Biochemist: The target is a phosphate transport regulator from Betaproteobacteria, possibly a single domain of it: MTEPTRSIVFRVLDRIFPKAPDFHRLLTEQALQVVHTVTLLVQFMEQATPAVAKQIKADEHAADRLKIHNLHTLNEAFSTPFDREDIYRAIMDLDEVVNYCKSTVNEMDVLGVGPDPYTMEMARALQQGVKALATGFSVLAKQPALSAECADVGRKAERKVEKLYRKALAELFQGEDYLNMFKRREIYRHLSNAADRMAHCSNTLHDIVVKTC

The starting nanobody, numbered sequentially rather than by an antibody scheme, is: QVQLVETGGGLVQTGGSLRLSCKASGRTSSIYINGWFRQAPGKERDFVAKIRGVSSVTTYADSVKGRFTISRDNASNMVYLLMNNLKPEDTAVYYCAALIKLEKGGYLPEEYDYWGQGTQVTVSS

Backbone model:
Amino acid sequence: MTEPTRSIVFRVLDRIFPKAPDFHRLLTEQALQVVHTVTLLVQFMEQATPAVAKQIKADEHAADRLKIHNLHTLNEAFSTPFDREDIYRAIMDLDEVVNYCKSTVNEMDVLGVGPDPYTMEMARALQQGVKALATGFSVLAKQPALSAECADVGRKAERKVEKLYRKALAELFQGEDYLNMFKRREIYRHLSNAADRMAHCSNTLHDIVVKTC
Amino acid sequence: QVQLVETGGGLVQTGGSLRLSCKASGRTSSIYINGWFRQAPGKERDFVAKIRGVSSVTTYADSVKGRFTISRDNASNMVYLLMNNLKPEDTAVYYCAALIKLEKGGYLPEEYDYWGQGTQVTVSS
């Protein structure tokens, strides 16, 4: 009778009754990746370089790996610390923010459109909102009231992006360079869409707090 | 964060022309409005012309409409003021300026965040 038989039995029991994954930590890590990407986007809007654009594109690969890992972990989890649907929504919305950042930079390159004051201010507002979301997820387990305040900051940041978006369109349509108008409108839409995903994630965070209080 | 340098000033006869240039450097993508102002001896800085960075819409003071043209070359970060049919009352130090605050209209000197050192334009009789 050897030690391998007992070791096999313990391995089987661990498969049947695994510990719940730490989705507080996993979502926080995913949100911090979003903060890193949006911080690069702000740097790009302040001074566009091919090196920063390349880093944003590389960040999208890192964000995709975190999304895939977290979705797989969610699918195989026996139990979760809060609503499984809310975890799924958070994972998807966080990834979509990064995807819109990459799309913004790619389309600016393809269309030959440089940063302007509106793209810079939209990126800065987005950065403030995703930083608040990362803090919100990090404190969710121990400080749910603070987490809800962070969700509010995320929603306010989206409203700031929407105000900037409308102001940018109003200024853009005063001119007569219609090709520039169509190109810049597409860029502004990507940033507005990133903020919309951030607001959806903020609503999910707030819902988690409400359900657990 | 934005530096501005004017060139092109000088002495010219009444009816003559000059083109002022303003080279912008630093974080030039932050510029919402480029403006030209002038200050005659013993007077305050007066608005001359502005151009919006995103739309390229131009606006002129009444005293220079039809004679002055503001333009912008984004590739070189240059802003120009072409001054035609110059008059003695156009004699002043001309300043280029950059405004980064999105809420401001760009008509008043105090709205602008960055200024050049100025270039003298003298129009003789």
């Amino acid at each position: 009778m050897t030690e391998p038989t007992r070791s096999i039995v313990f391995r089987v029991l661990d498969r049947i009754f695994p510990k719940a994954p730490d989705f507080h930590r996993l979502l926080t890590e995913q949100a911090l990746q979003v903060v890193h990407t949006v911080t690069l986007l702000v740097q790009f809007m302040e001074q566009a370089t091919p090196a920063v654009a390349k880093q944003i594109k590389a960040d999208e690969h890192a964000a995709d790996r975190l999304k895939i890992h977290n979705l797989h972990t969610l699918n195989e989890a026996f139990s979760t610390p809060f609503d499984r649907e809310d975890i799924y929504r958070a994972i998807m919305d966080l990834d979509e923010v990064v995807n819109y950042c990459k799309s913004t930079v790619n389309e600016m390159d393809v269309l030959g459109v440089g940063p302007d004051p509106y793209t810079m201010e939209m990126a800065r507002a987005l950065q403030q909102g995703v930083k608040a979301l990362a803090t919100g997820f990090s404190v969710l387990a121990k400080q749910p009231a603070l987490s809800a305040e962070c969700a509010d900051v995320g929603r306010k940041a989206e409203r700031k992006v929407e105000k900037l978006y409308r102001k940018a369109l109003a200024e853009l349509f005063q001119g007569e360079d219609y090709l520039n108008m169509f190109k810049r409108r597409e860029i502004y839409r990507h940033l507005s869409n990133a903020a919309d995903r951030m607001a959806h994630c903020s609503n999910t965070l707030h819902d988690i707090v409400v359900k657990t209080c | 964060q934005v530096q501005l340098v004017e060139t092109g000033g000088g002495l010219v006869q009444t009816g003559g022309s000059l083109r002022l240039s303003c080279k912008a450097s630093g974080r030039t993508s932050s510029i919402y409005i480029n403006g030209w102002f002038r200050q005659a001896p013993g007077k305050e800085r007066d608005f001359v012309a502005k151009i919006r960075g995103v739309s390229s819409v131009t606006t002129y003071a009444d005293s220079v409409k039809g004679r002055f043209t503001i333009s912008r070359d984004n590739a070189s970060n240059m802003v120009y003021l072409l001054m035609n049919n110059l008059k003695p009352e156009d004699t002043a130090v001309y300043y280029c300026a950059a405004l980064i605050k999105l809420e401001k209209g760009g008509y008043l000197p105090e709205e602008y965040d960055y200024w050049g050192q100025g270039t003298q334009v003298t129009v003789s009789s």

Where do they meet?

Structural biologist: All structures and binding effects here are computed by a model, not measured. The nanobody's CDR1 reaches target M45, E46 and the stretch from P115 to M120. CDR2 lies against target D116, Y118 and the region from E171 to N180. From CDR3, L102 meets target Y118, E121 and K167. The site mixes acidic groups with nonpolar surface.

Biochemist: What does Y32R do in CDR1?

Structural biologist: It is predicted to destabilize the complex. The tyrosine rests on target P117 and Y118, whereas arginine only grazes them and E171. Nanobody L102 also loses its hold on target E121 and K167. A flexible, charged chain probably replaces the flat ring poorly.

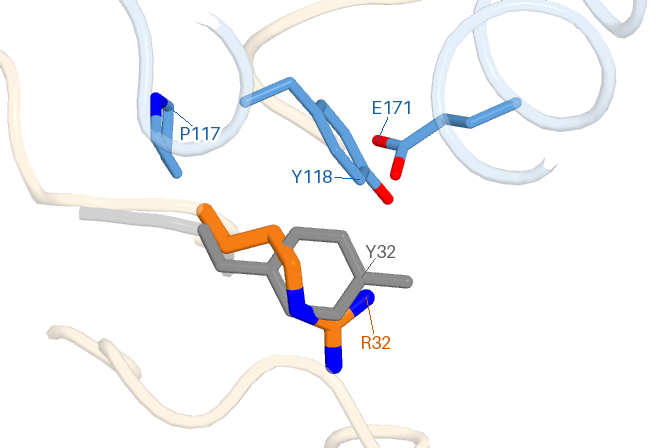
Y32R beside target P117, Y118 and E171, with the old side chain gray, the new one orange and target residues blue. The close-ups each come from a single predicted structure, whose polar contacts are dashed; the text follows the consensus of the predictions, so the two can differ.

Biochemist: And S29A+V57S+G105D?

Structural biologist: Predicted affinity increases, making this mutant the current lead. A29 gives up serine's hydrogen bond to the target M45 backbone and its packing on P115. S57 only brushes target Q174, where valine packed, and position 105 has no stable contact before or after. Nanobody L102 gains packing on target P117, which may help, but no single change can take the credit.

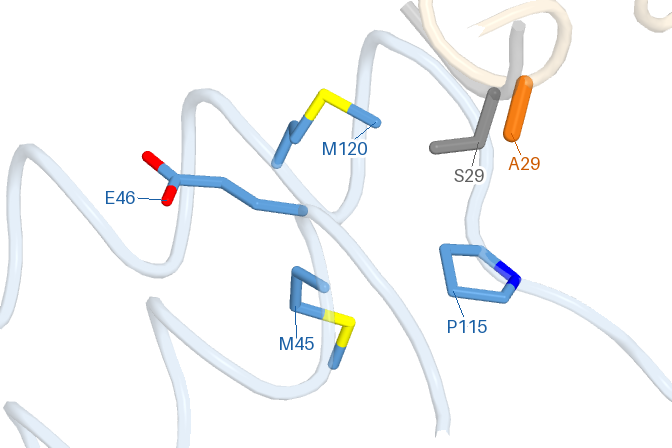
S29A with target M45, E46, P115 and M120.

Biochemist: What about R27K+Y32R+G53L on that background?

Structural biologist: The predicted effect is negative. K27 loses arginine's packing on target E46, and L53 hardly reaches the target. R32 forms a salt bridge with target E171 but gives up the current lead's tyrosine hydrogen bonds to target Y118 and K167. Nanobody S55 also stops hydrogen bonding to target E171, so the new charge pair apparently fails to cover the losses.

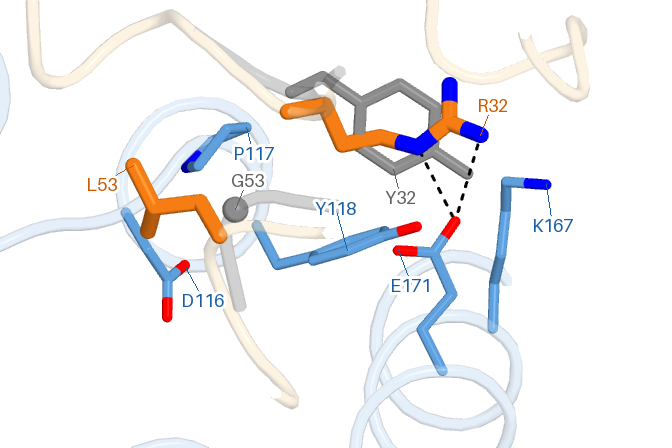
Y32R and G53L with target D116, P117, Y118, K167 and E171.

Biochemist: How does S30A+V54S+S55W fare?

Structural biologist: It is predicted to be severely damaging. A30 still packs on target M120. S54 keeps the backbone hydrogen bond to target N180 but loses valine's packing on D116 and Y118. W55 covers those two residues and L172 instead, abandoning serine's hydrogen bonds to target E171. Either CDR2 change could be responsible.

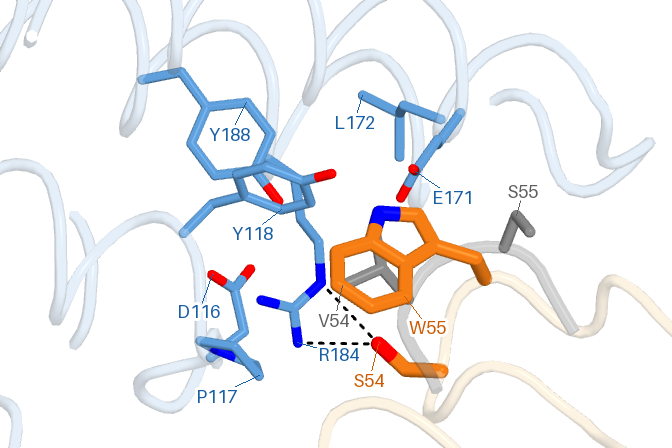
S55W and V54S with target D116, P117, Y118, E171, L172, R184 and Y188.

Biochemist: Back in CDR1, R27K+A29I+I31V?

Structural biologist: Together they are expected to hurt. K27 again lets go of target E46, I29 loses even alanine's light contacts, and V31 skims target P117 as isoleucine did. Nanobody S30 shifts from target M120 to D116 and P117, suggesting the loop sits differently.

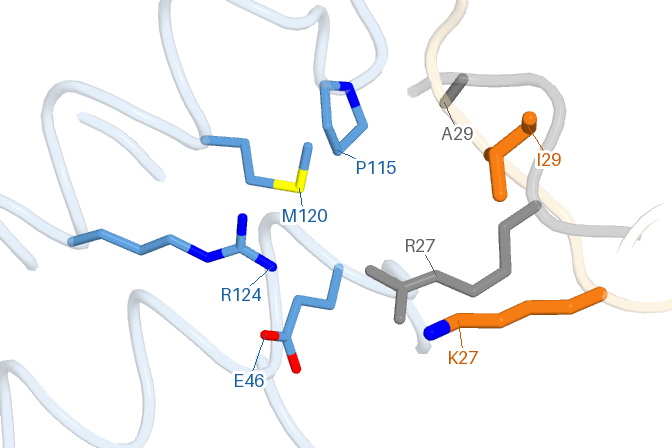
R27K and A29I with target E46, P115, M120 and R124.

Biochemist: What happens with Y32H?

Structural biologist: It is predicted to be tolerated, with no clear gain, so the current lead stays. Histidine makes only faint contact with target P117 and Y118 and lacks tyrosine's hydrogen bonds. Target E171 trades its hydrogen bonds with nanobody S55 for a salt bridge with nanobody R52. Keeping a flat ring may be enough here.

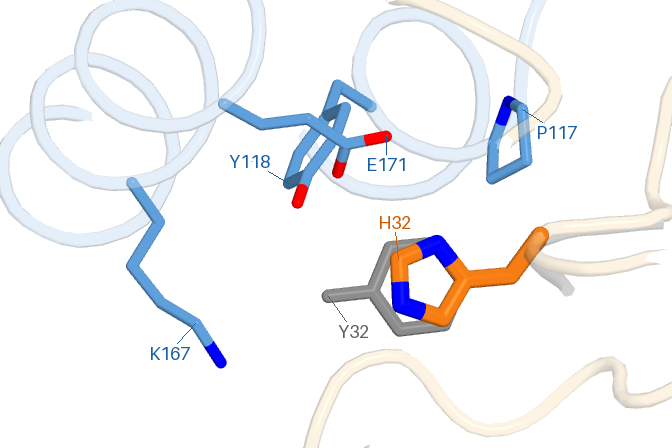
Y32H with target P117, Y118, K167 and E171.

Biochemist: And Y32W+G53L+S57F?

Structural biologist: Predicted affinity decreases sharply. The model cannot place this nanobody reliably, so there are no new contacts to read. All three changes add bulk, where the old residues met target P117, Y118, E171 and Q174. Crowding is plausible but unproven.

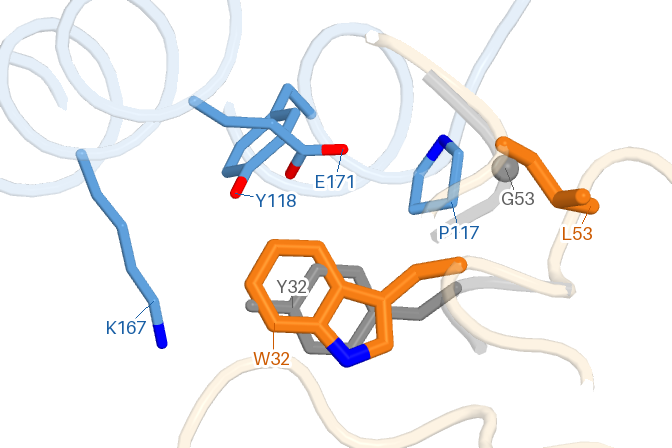
Y32W and G53L with target P117, Y118, K167 and E171.

Biochemist: What does Y32D give?

Structural biologist: It is predicted to be damaging. The ring's packing and hydrogen bonds disappear, and the aspartate sits near target E171, where like charges probably repel. Nanobody L102 also loses its backbone hydrogen bond to target K167.

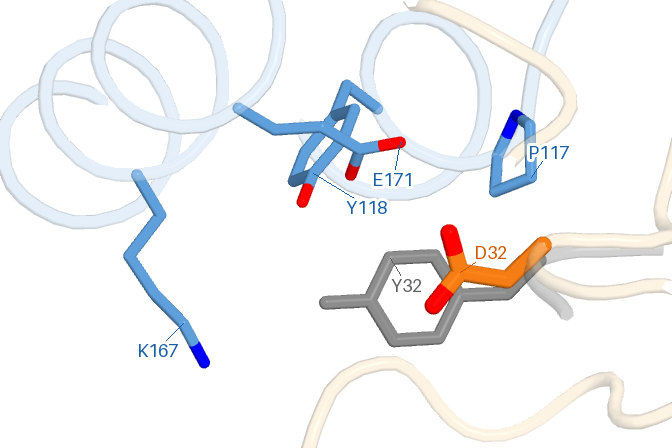
Y32D with target P117, Y118, K167 and E171.

Biochemist: How about R27K+A29M+R52N?

Structural biologist: This mutant is predicted to destabilize the complex. M29 adds packing on target Q47, A48 and P115, and N52 hydrogen bonds to target E171, where arginine packed. However, K27 is out of contact and nanobody S55 leaves target E171 altogether. Lysine at 27 keeps losing its contact, but it never appears alone, so its cost is uncertain.

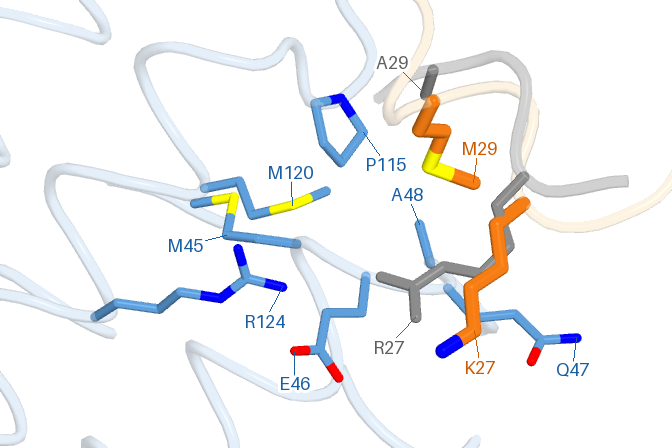
A29M and R27K with target M45, E46, Q47, A48, P115, M120 and R124.

Biochemist: What about S56R in CDR2?

Structural biologist: It is expected to hurt. Serine has no lasting contact, and arginine gains a salt bridge with target D177. Meanwhile nanobody Y32 comes off target P117, and nanobody S55 loses its backbone hydrogen bond to target E171. The peripheral charge pair seems to come at the expense of the center.

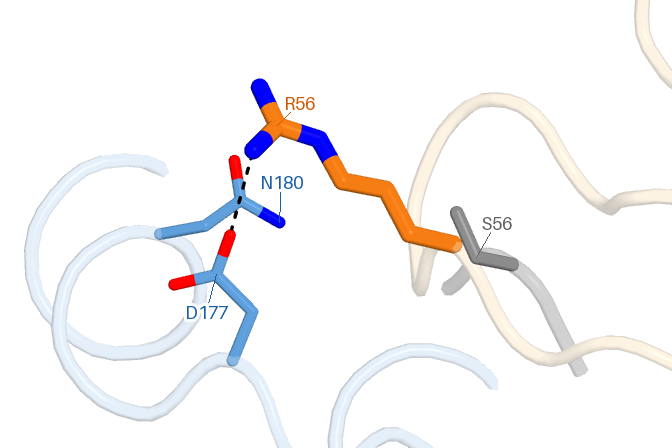
S56R with target D177 and N180.

Biochemist: And R52K?

Structural biologist: This change is predicted to be advantageous and joins the current lead. Lysine keeps arginine's packing on target E171 and adds a hydrogen bond to target Q174, although nanobody Y32 loosens from target Y118. Its compact amine may suit this polar spot better than arginine's broad tip, while keeping a positive charge beside the glutamate.

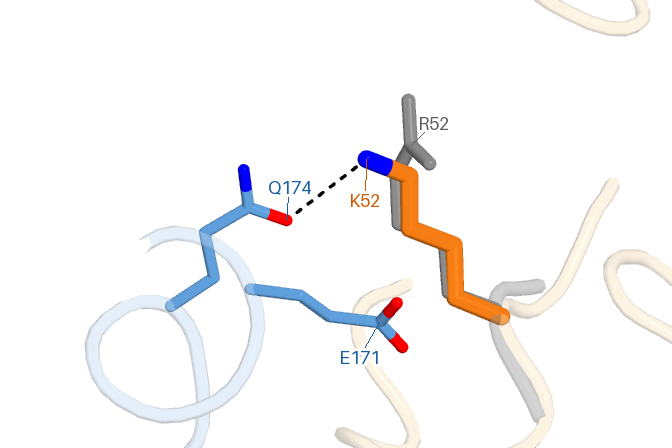
R52K with target E171 and Q174.

Biochemist: With K52 in place, what does Y32N do?

Structural biologist: The predicted effect is strongly negative. Tyrosine now contacts the target only lightly, as does asparagine, so their own contacts explain little. Nanobody V54 and S55 lose their hydrogen bonds to target E171. Perhaps a ring at 32 helps shape the binding loops, which would fit histidine being tolerated while arginine and aspartate are not.

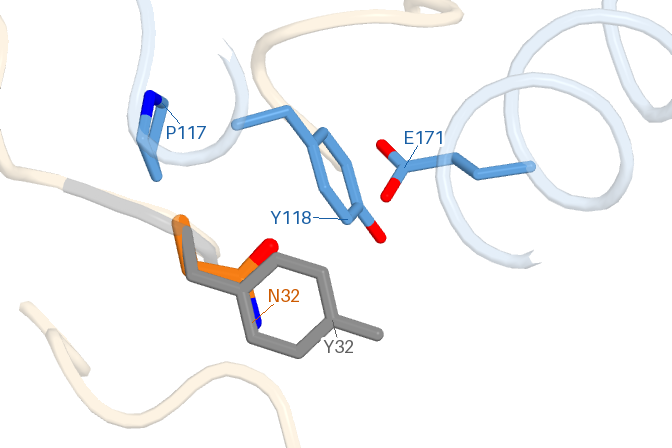
Y32N with target P117, Y118 and E171.

Biochemist: In CDR3, L102D?

Structural biologist: Predicted affinity decreases steeply, and no trustworthy binding arrangement emerges. Leucine packs against target P117, Y118 and E121, with its backbone hydrogen bonded to K167. Aspartate would remove that nonpolar surface and put a negative charge beside the glutamate, both likely penalties.

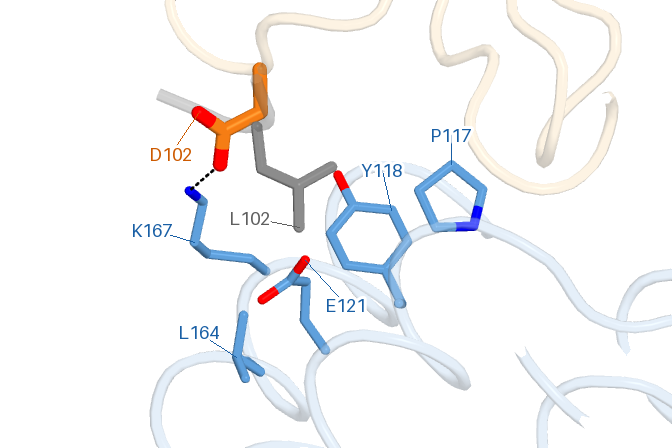
L102D with target P117, Y118, E121, L164 and K167.

Biochemist: What if A29S restores the original serine?

Structural biologist: Predicted affinity is essentially unchanged, and the current lead keeps alanine. Serine packs on target P115, which alanine merely brushes. Either small residue seems to serve, hinting that the earlier gain from S29A+V57S+G105D owes little to position 29.

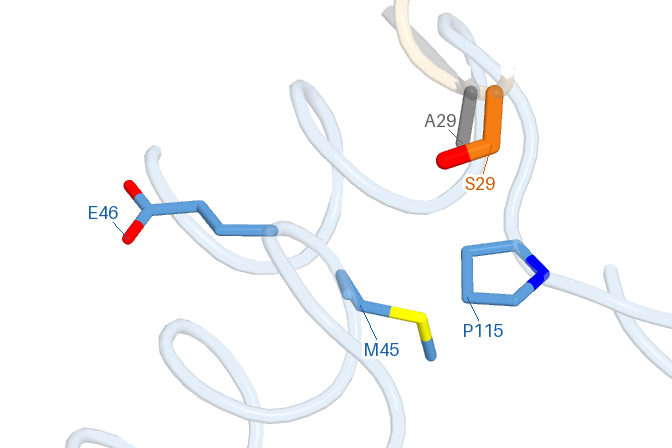
A29S with target M45, E46 and P115.

Biochemist: And E103W?

Structural biologist: It is predicted to destabilize the complex badly, leaving the nanobody's position unresolved. The glutamate has no persistent target contact, so contacts do not explain this. A bulky ring might disturb the loop that presents nanobody L102.

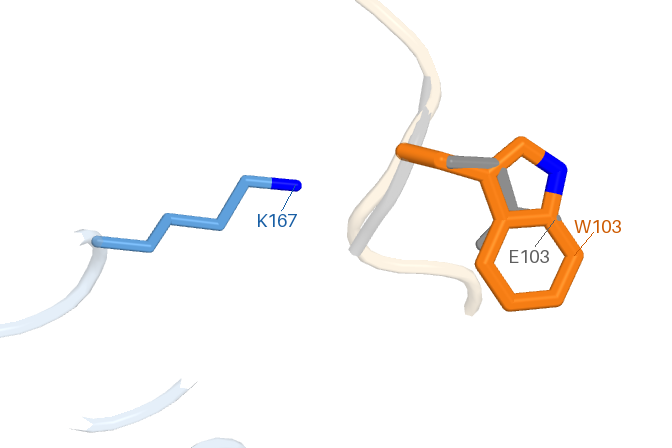
E103W laid onto the earlier design's pose, with target K167.

Biochemist: What is the effect of S55R?

Structural biologist: It is expected to hurt a great deal, again without a dependable modelled complex. Serine nestles against target E171, hydrogen bonding through both backbone and side chain. Arginine offers a complementary charge but is probably too large for that geometry, as tryptophan may also be.

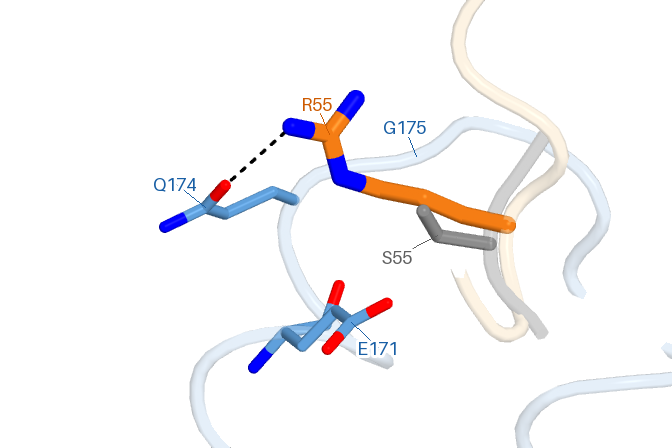
S55R with target E171, Q174 and G175.

Biochemist: And R27Y?

Structural biologist: The predicted effect is neutral, so arginine stays. In the current lead it hydrogen bonds to the target E46 backbone. Tyrosine bonds to the backbones of target M45 and E46 and packs on E46, Q47 and M120. The extra contacts bring no evident benefit, but a positive charge appears dispensable here.

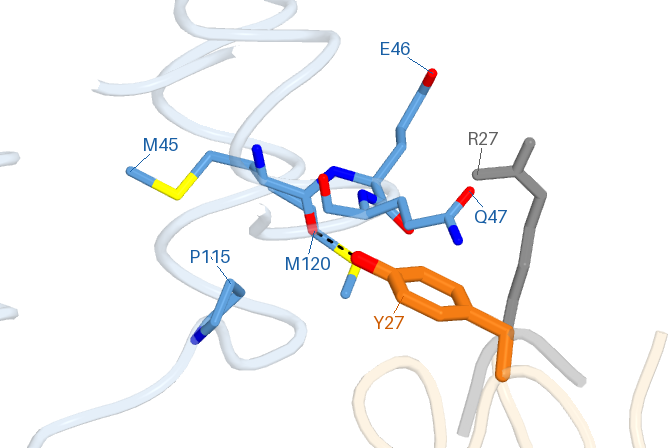
R27Y with target M45, E46, Q47, P115 and M120.

Biochemist: Which design comes out best overall?

Structural biologist: The one carrying S29A+R52K+V57S+G105D. Its predicted binding is far better than the starting nanobody's, with moderate confidence in the modelled interface: QVQLVETGGGLVQTGGSLRLSCKASGRTASIYINGWFRQAPGKERDFVAKIKGVSSSTTYADSVKGRFTISRDNASNMVYLLMNNLKPEDTAVYYCAALIKLEKDGYLPEEYDYWGQGTQVTVSS

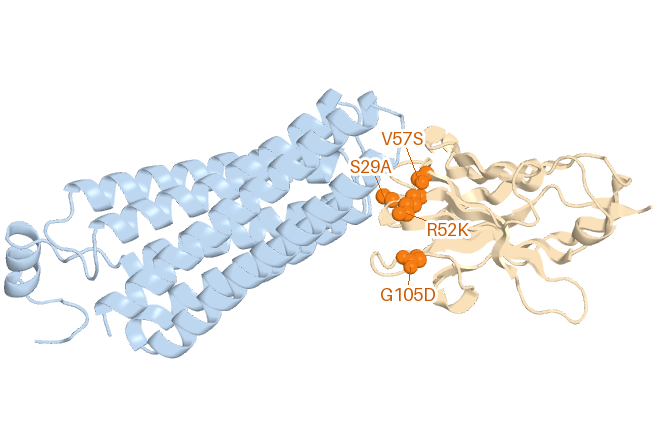
The final complex, with the target pale blue, the nanobody pale orange and side chains that differ from the start as orange spheres.

Biochemist: So what does this target want from a binder?

Structural biologist: The predictions favor a close fit around target E171 and the P117/Y118 patch. In CDR2, that means lysine at 52 reaching target E171 and Q174, a small hydrogen-bonding serine at 55, and valine at 54 packing on target D116 and Y118 while its backbone bonds to E171 and N180. In CDR3, they favor nonpolar leucine at 102 against target P117, Y118 and E121. In CDR1, they favor a modest ring at 32, tyrosine or histidine, and accept arginine or tyrosine at 27 by the target E46 backbone. Alanine or serine suits 29, while S30 rests on target M120.

They disfavor charged residues or asparagine at 32, aspartate at 102, bulk at 55 or 103, and arginine at 56. An added salt bridge is not expected to pay when it loosens the central contacts.